Scientist: The target is Stage 0 sporulation protein A homolog, from Bacillota: MPTLLVVDDQPGICRLFLELFHDQGLRVITAGSGDEALVRLKAECPDVLLLDLKLPGEDGTFVLQQARRMHPHLPVILMTGYREAEFPNEATREAGVVAVLRKPFDIFEARRLVLDCCLAPLAKEA

The starting minibinder is: SFKEKVKSLLEQIKKAKESGNSSEIIRALIRLLELVRGNKEKSRELNEILLAIVERGQPDEDGEGEYDVVFSVDDEVIEELEKLL

Modelled complex:
Amino acid sequence: MPTLLVVDDQPGICRLFLELFHDQGLRVITAGSGDEALVRLKAECPDVLLLDLKLPGEDGTFVLQQARRMHPHLPVILMTGYREAEFPNEATREAGVVAVLRKPFDIFEARRLVLDCCLAPLAKEA
Amino acid sequence: SFKEKVKSLLEQIKKAKESGNSSEIIRALIRLLELVRGNKEKSRELNEILLAIVERGQPDEDGEGEYDVVFSVDDEVIEELEKLL
């Protein structure tokens, strides 16, 4: 079963993705901080990372760098706030970043992006 | 029918609000969004309402788990949903 790791300090966002994928053949694990995300990344091999770069006490770009080192083929979808200027374009163009979701994002577009990263090979076999 | 499905889901949200069942609130809202996907304007508006509810979610004091979020859906939000749908 493919695994999505959601990293966002807003607990409502994490719950949204848990509910959004409840019946989609996808395991969802969550982290509310950069430190928790690193623990999850060391303990698990997720198939897609959904990462908010604005995390409490920790720059999400560090989490992104570590995720890339631990899992070089892990596709990453970034979540960003309303303003693009809040994060440098360089972070959104890092190798392994396959998409950027700007809040407020389209919920079904987010679902589709995640499934495309996780289930594309499985969809061919189904 | 469409109208009957909308009414049923709005009633589910109202009941889930009274019982404090946060998972049921979000699931019902996602189902409403599924119903209106063919309508661009309603989809956009409902998507924003849903995200506003999600962003206002509050953790349980002991909640570090995947389950412990409380969502507030006040009467004004219910009225907005009824007016939109």
């Amino acid at each position: 079963m493919p695994t999505l790791l959601v990293v966002d300090d807003q607990p409502g966002i994490c719950r949204l993705f848990l509910e959004l994928f409840h019946d989609q053949g996808l395991r969802v694990i969550t982290a509310g901080s950069g430190d928790e995300a690193l623990v999850r990344l060391k303990a698990e091999c997720p198939d897609v990372l959904l990462l908010d770069l604005k995390l409490p006490g920790e720059d999400g770009t560090f989490v992104l760098q570590q995720a890339r080192r631990m899992h070089p083929h892990l596709p990453v979808i970034l979540m960003t706030g309303y303003r693009e200027a809040e994060f440098p374009n360089e972070a959104t163009r890092e190798a392994g970043v396959v998409a950027v979701l700007r809040k407020p994002f389209d919920i079904f577009e987010a679902r589709r992006l995640v499934l495309d990263c996780c289930l594309a090979p499985l969809a061919k076999e189904a | 029918s469409f109208k009957e499905k909308v009414k049923s889901l709005l009633e589910q949200i109202k009941k889930a609000k009274e019982s404090g069942n946060s998972s049921e609130i979000i699931r019902a809202l996602i189902r409403l969004l599924e119903l209106v996907r063919g309508n661009k304007e309603k989809s956009r508006e409902l998507n924003e309402i849903l995200l506003a509810i999600v962003e206002r979610g509050q953790p349980d004091e002991d909640g570090e788990g995947e389950y412990d979020v409380v969502f507030s859906v006040d009467d004004e939000v219910i009225e907005e949903l009824e007016k939109l749908l």

Colleague: No binder here has been made or tested, so every structure and outcome is a prediction.

Scientist: Before I order the binder mutations p.Leu33Asn/p.Leu51Ala, do they hurt binding?

Colleague: Yes, predicted binding suffers. Asn33 keeps leucine's contacts, but Leu51 lay against the target's Pro104, Phe105 and Ile107, whereas alanine only grazes Pro104. The binder's Asn47 also loses its hydrogen bond to the target's Phe105 backbone. Uncovering that hydrophobic patch may be the cost.

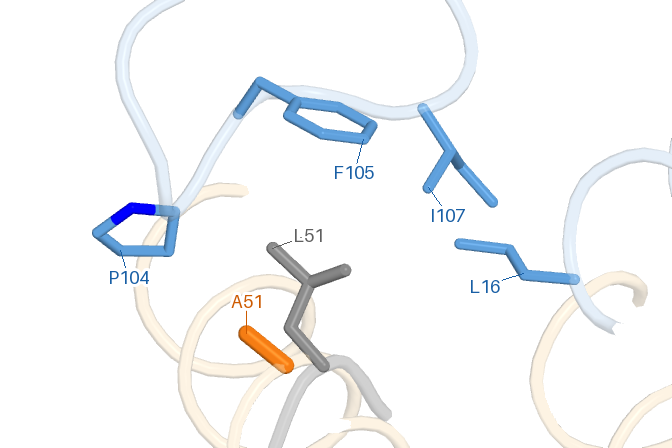
Binder p.Leu51Ala near target Pro104, Phe105 and Ile107, with the old side chain gray, the new orange and target residues blue. Dashes in these pictures mark polar contacts in a single prediction; the discussion ignores those that don't recur across predictions.

Scientist: What happens to affinity with p.Arg37Glu/p.Ala52Phe/p.Glu66Asp?

Colleague: Predicted affinity holds steady. Glu37 still touches the target's Phe108 and removes a positive charge near its Arg111, without evident benefit. Position 52 makes no lasting contact, and Asp66 drops a backbone hydrogen bond to the target's Arg15.

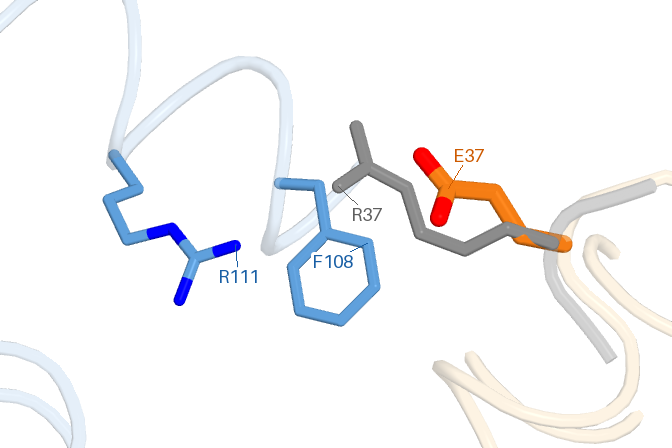
Binder p.Arg37Glu beside target Phe108 and Arg111.

Scientist: Would p.Pro59Phe/p.Glu66Val make the complex more or less stable?

Colleague: About equally stable, as modelled. Phe59 meets the target's Pro11, as proline did. Val66 keeps the backbone bond and adds packing against the target's Cys14, Arg15 and Leu18. Extra contact from these loop positions seems to count for little.

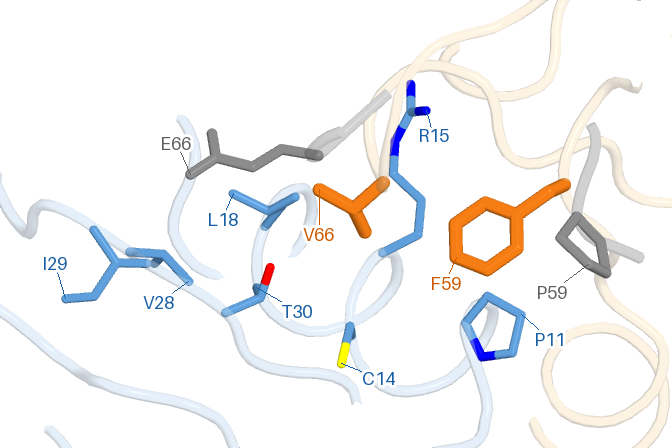
Binder p.Pro59Phe/p.Glu66Val with target Pro11, Cys14, Arg15 and Leu18.

Scientist: Does p.Leu50Phe/p.Gly57Ile reduce affinity?

Colleague: No, computed affinity seems steady. Phe50 retains the target's Ile107 and reaches its Leu16, while Ile57 settles against its Gly12. The binder's Ile30 and Val69 lose contacts, perhaps offsetting those gains.

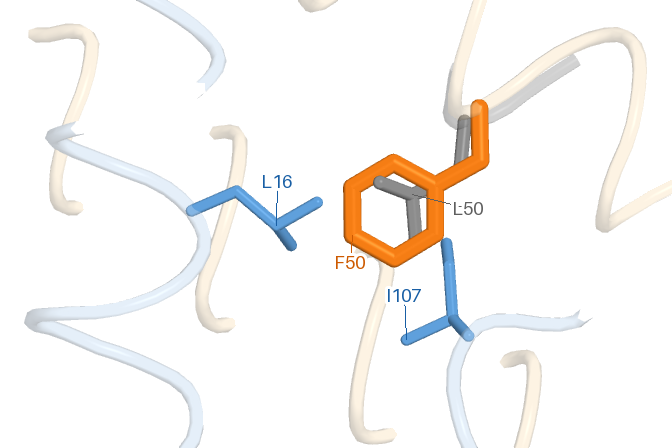
Binder p.Leu50Phe near target Leu16 and Ile107.

Scientist: If p.Ile30Phe/p.Asn47Glu were the only difference from the parent sequence, would binding remain the same?

Colleague: No, it is predicted to fall sharply. Asn47's amide hydrogen-bonded to the target backbone at Phe105 and Ile107. Glutamate loses those bonds and puts a negative charge beside the target's Asp106. That seems a likely cause, though Phe30 also trades the target's Phe108 for Leu16.

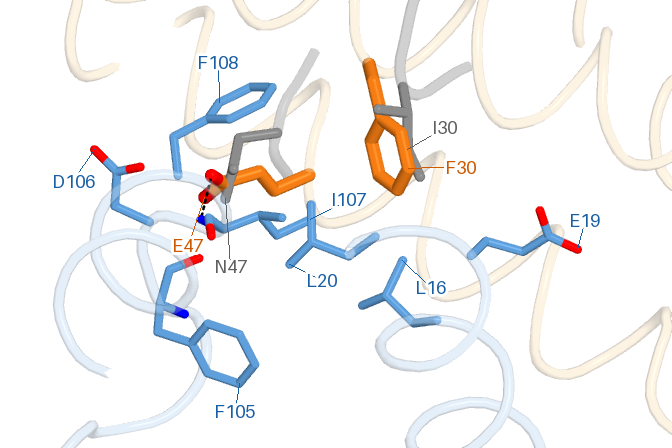
Binder p.Ile30Phe/p.Asn47Glu with target Leu16 and Phe105 through Phe108.

Scientist: Is the p.Leu50Trp/p.Val69Phe variant a gain or a loss?

Colleague: Seemingly a large loss in predicted binding. Trp50 extends beyond the target's Ile107 to Ile13, Leu16 and Phe105, but the binder's Asn47 loses its hold on Ile107. Phe69 exchanges the target's Arg15 for Gly12. Since phenylalanine was tolerated at 50, tryptophan may simply be too bulky.

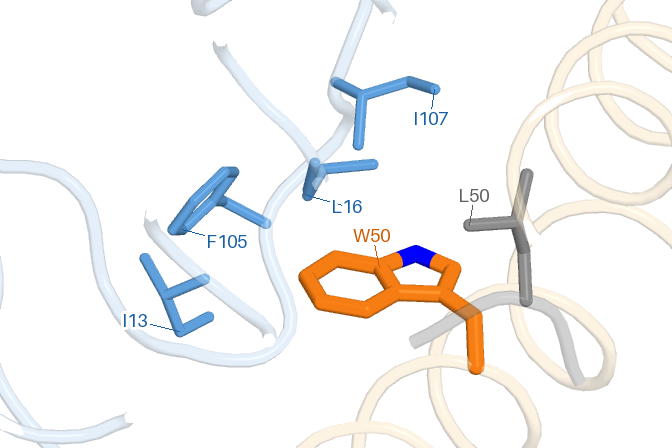
Binder p.Leu50Trp among target Ile13, Leu16, Phe105 and Ile107.

Scientist: Before I order p.Leu33Glu/p.Leu51Val/p.Tyr67Ala, does it hurt binding?

Colleague: No, it's predicted to be essentially neutral. Glu33 gives up the target's Ile107 but forms a salt bridge with its Arg112. Val51 still covers the target's Pro104 and Ile107, more than alanine managed, and Ala67 touches its Arg15 as tyrosine did.

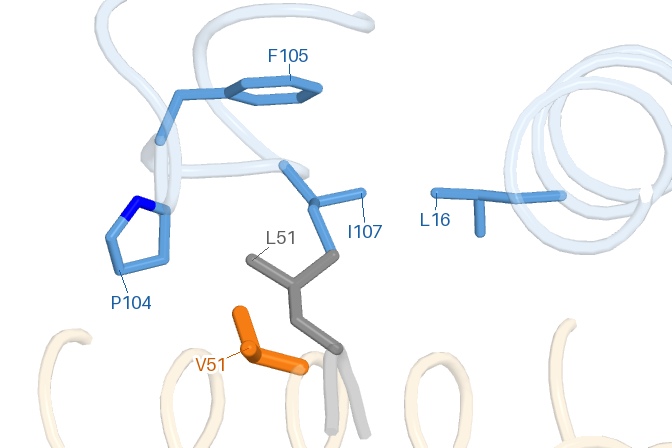
Binder p.Leu51Val near target Pro104, Phe105 and Ile107.

Scientist: What does p.Arg27Trp/p.Ile30Ala/p.Leu51Gln do to affinity?

Colleague: Predicted affinity falls steeply. Trp27 replaces a salt bridge to the target's Glu19 with a hydrogen bond. Ala30 loses isoleucine's packing on the target's Glu19 and Leu20, and polar Gln51 retains only its Pro104. The binder's Asn47 also loses its Phe105 bond. Weakening hydrophobic contact on two helices together probably matters.

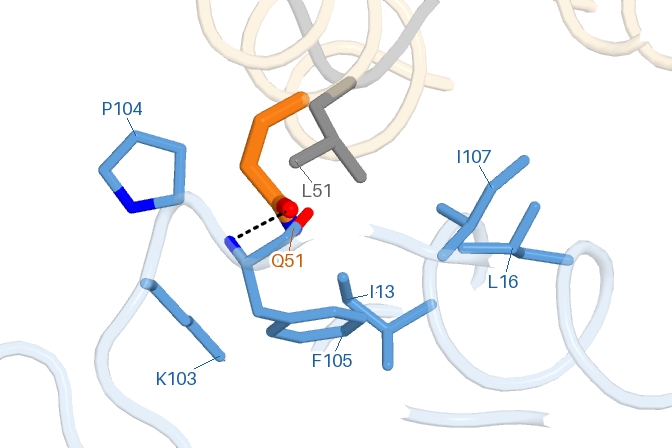
Binder p.Leu51Gln near target Pro104, Phe105 and Ile107.

Scientist: With p.Arg27Gln/p.Leu46Val, would the complex be more or less stable?

Colleague: More stable, by prediction, so this becomes the parent sequence. Arg27 paired with the target's Glu19 and touched its His22; Gln27 instead hydrogen-bonds to Glu19's side chain and backbone. Position 46 makes no lasting contact, while the binder's Glu66 gains a salt bridge to the target's Arg40. Which mutation helps is unresolved.

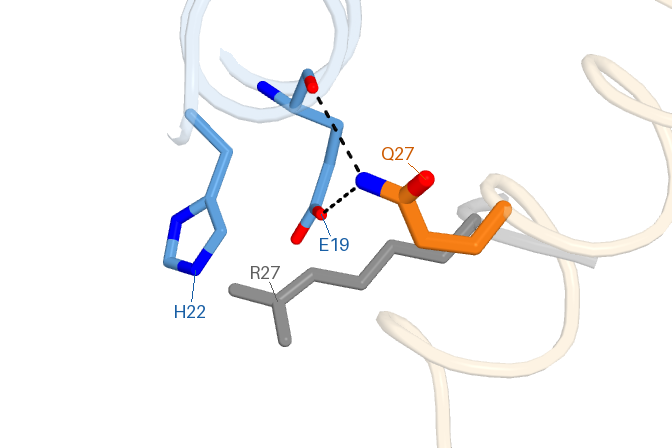
Binder p.Arg27Gln beside target Glu19 and His22.

Scientist: Does p.Ser23Asn/p.Glu34Phe/p.Leu51Met reduce affinity?

Colleague: No, predicted affinity seems to increase, and all three mutations join the parent sequence. Phe34 gives up glutamate's salt bridge to lie against the target's Leu20, Phe108 and Arg111, a largely nonpolar surface that plausibly suits a ring. Flexible Met51 keeps leucine's partners. Asn23 touches the target's Arg15, where serine bonded to its Glu19, and the binder's Glu55 gains a backbone hydrogen bond to the target's Gln10. No mutation earns the credit alone.

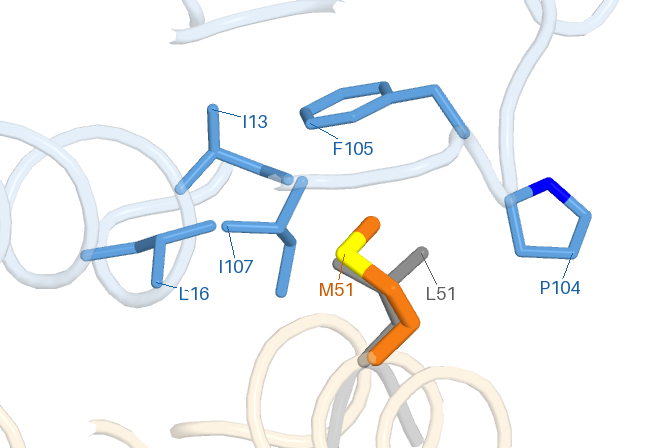
Binder p.Leu51Met against target Pro104, Phe105 and Ile107.

Scientist: With only p.Phe2Met/p.Gln27Arg changed, would binding remain the same?

Colleague: Yes, about the same in the prediction. Position 2 has no steady target contact. Arg27 restores the salt bridge to the target's Glu19 in place of glutamine's hydrogen bond, apparently an even trade.

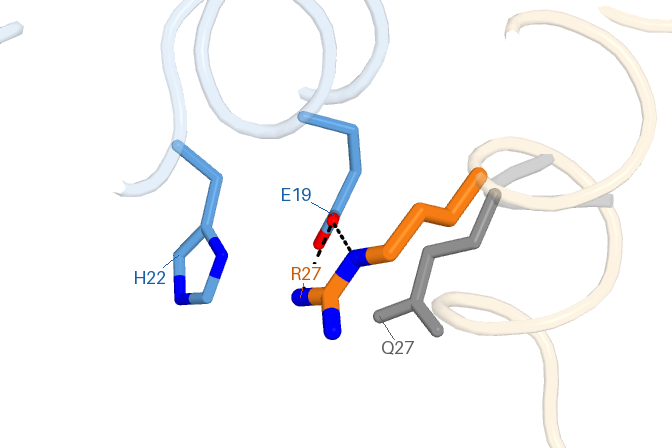
Binder p.Gln27Arg near target Glu19 and His22.

Scientist: Would you call p.Gln27Arg/p.Ser72Asp a gain or a loss?

Colleague: Seemingly a wash for predicted binding. Arg27 again pairs with the target's Glu19, this time also touching its His22, and position 72 stays off the interface. Glutamine therefore looks dispensable in this parent sequence.

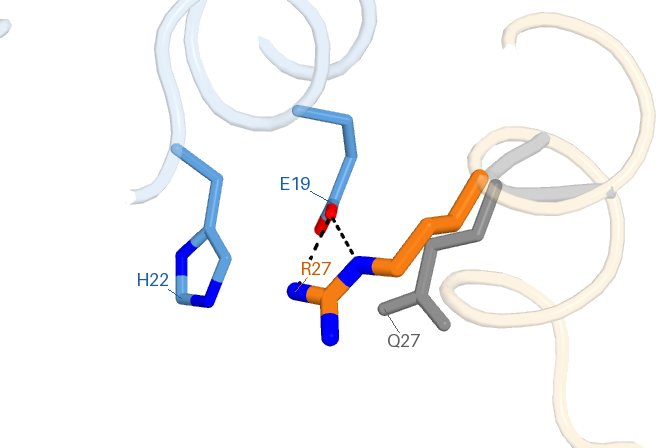
Binder p.Gln27Arg with target Glu19 and His22.

Scientist: Should I expect p.Asn47Thr/p.Glu55Lys to hurt binding?

Colleague: Yes, predicted binding suffers badly. No reliable bound arrangement emerges, so the new contacts are unknown. Threonine may be too short to reproduce Asn47's bonds to the target's Phe105 and Ile107 backbone. Lys55 also reverses a charge near the target's Gln10, which could contribute.

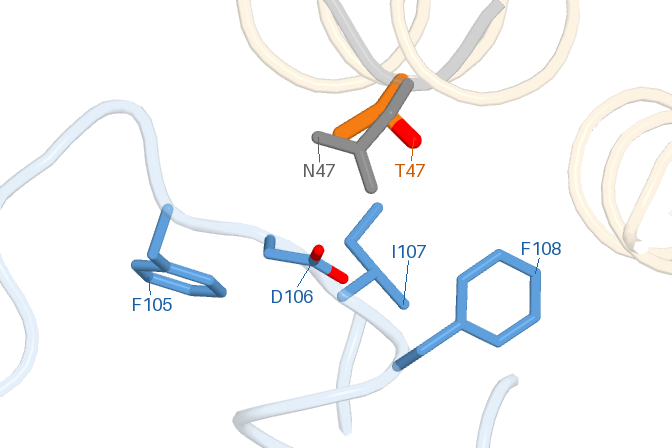
Binder p.Asn47Thr overlaid on the parent sequence's pose, near target Phe105, Asp106 and Ile107.

Scientist: What happens to affinity when p.Met51Trp/p.Asp68Asn goes in?

Colleague: Predicted affinity falls. Trp51 keeps methionine's partners and adds the target's Ile13 and Lys103, plus a hydrogen bond to its Phe105 backbone. Yet the binder's Asn47 and Leu50 stop packing against the target's Ile107, suggesting that the ring displaces its neighbors. Position 68 only brushes the target's Arg15 either way.

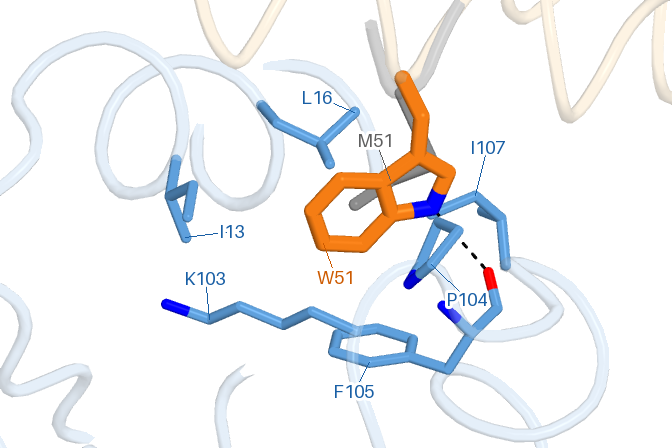
Binder p.Met51Trp among target Ile13, Lys103, Pro104, Phe105 and Ile107.

Scientist: Would p.Asn47Tyr/p.Met51Lys/p.Val54Met leave the complex more or less stable?

Colleague: Much less stable, by prediction, with no trustworthy pose from which to read contacts. Tyr47 removes the bonding amide, Lys51 brings charge to a hydrophobic patch, and Met54 is longer than the valine that fitted against the target's Gly12, Ile13 and Leu16. Any of these could be responsible.

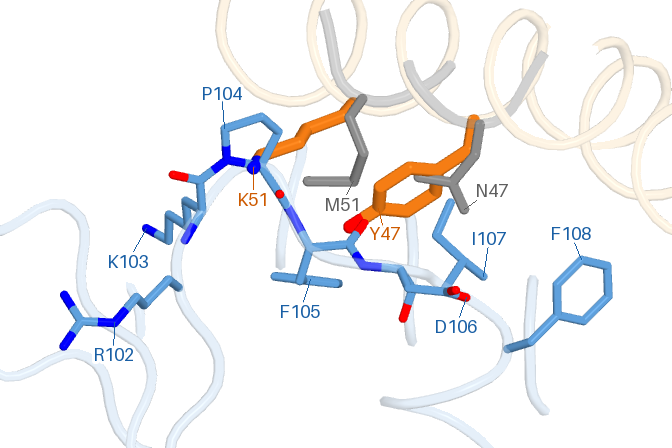
Binder p.Asn47Tyr/p.Met51Lys overlaid on the parent sequence's pose, near target Pro104 through Ile107.

Scientist: Does p.Gln27Arg/p.Gly65Glu/p.Glu66Asp reduce affinity?

Colleague: No, modelled affinity seems steady. Arg27 once more swaps a hydrogen bond for a salt bridge to the target's Glu19. Loop positions 65 and 66 make no lasting target contact before or after.

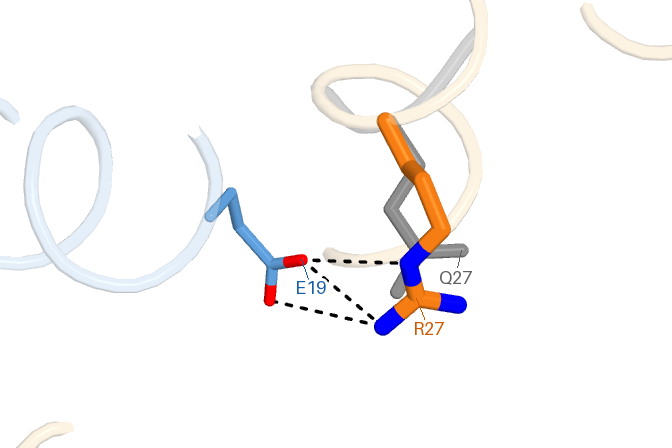
Binder p.Gln27Arg beside target Glu19.

Scientist: Which design comes out best overall?

Colleague: The one carrying p.Ser23Asn/p.Arg27Gln/p.Glu34Phe/p.Leu46Val/p.Leu51Met, which has a confidently modelled interface and is predicted to bind better than the start: SFKEKVKSLLEQIKKAKESGNSNEIIQALIRLLFLVRGNKEKSREVNEILMAIVERGQPDEDGEGEYDVVFSVDDEVIEELEKLL

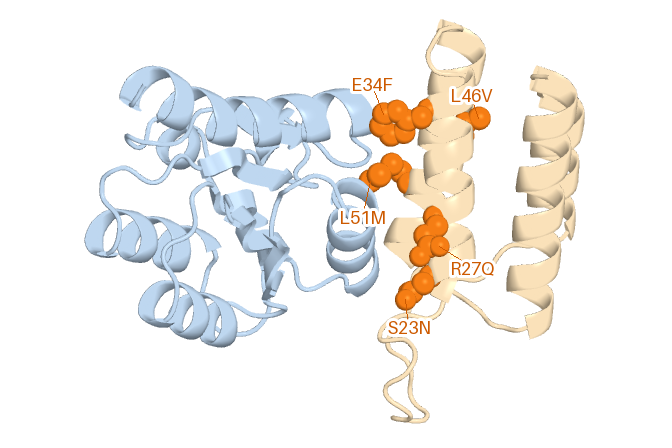
The final complex, with the target pale blue, the binder pale orange and side chains that differ from the start as orange spheres.

Scientist: So what does this target want from a binder?

Colleague: The predictions favor two helices covering the hydrophobic surface formed by the target's Ile13, Leu16, Leu20, Pro104, Phe105, Ile107 and Phe108. On the binder's third helix, keep Asn47 for its hydrogen bonds to the target backbone. Every variant replacing it fares far worse, although each carries other mutations too. Around it, use moderately sized hydrophobic residues: leucine or phenylalanine at 50, methionine, leucine or valine at 51, and valine at 54.

On the binder's second helix, they favor Ile30 and, as part of a successful combination, Phe34. Position 27 takes either glutamine or arginine to engage the target's Glu19. Loop positions 37, 59 and 66 appear permissive.

Avoid tryptophan at binder position 50 or 51, and alanine or polar residues at 51. Added contacts do not seem to pay when they disturb Asn47's fit against the target.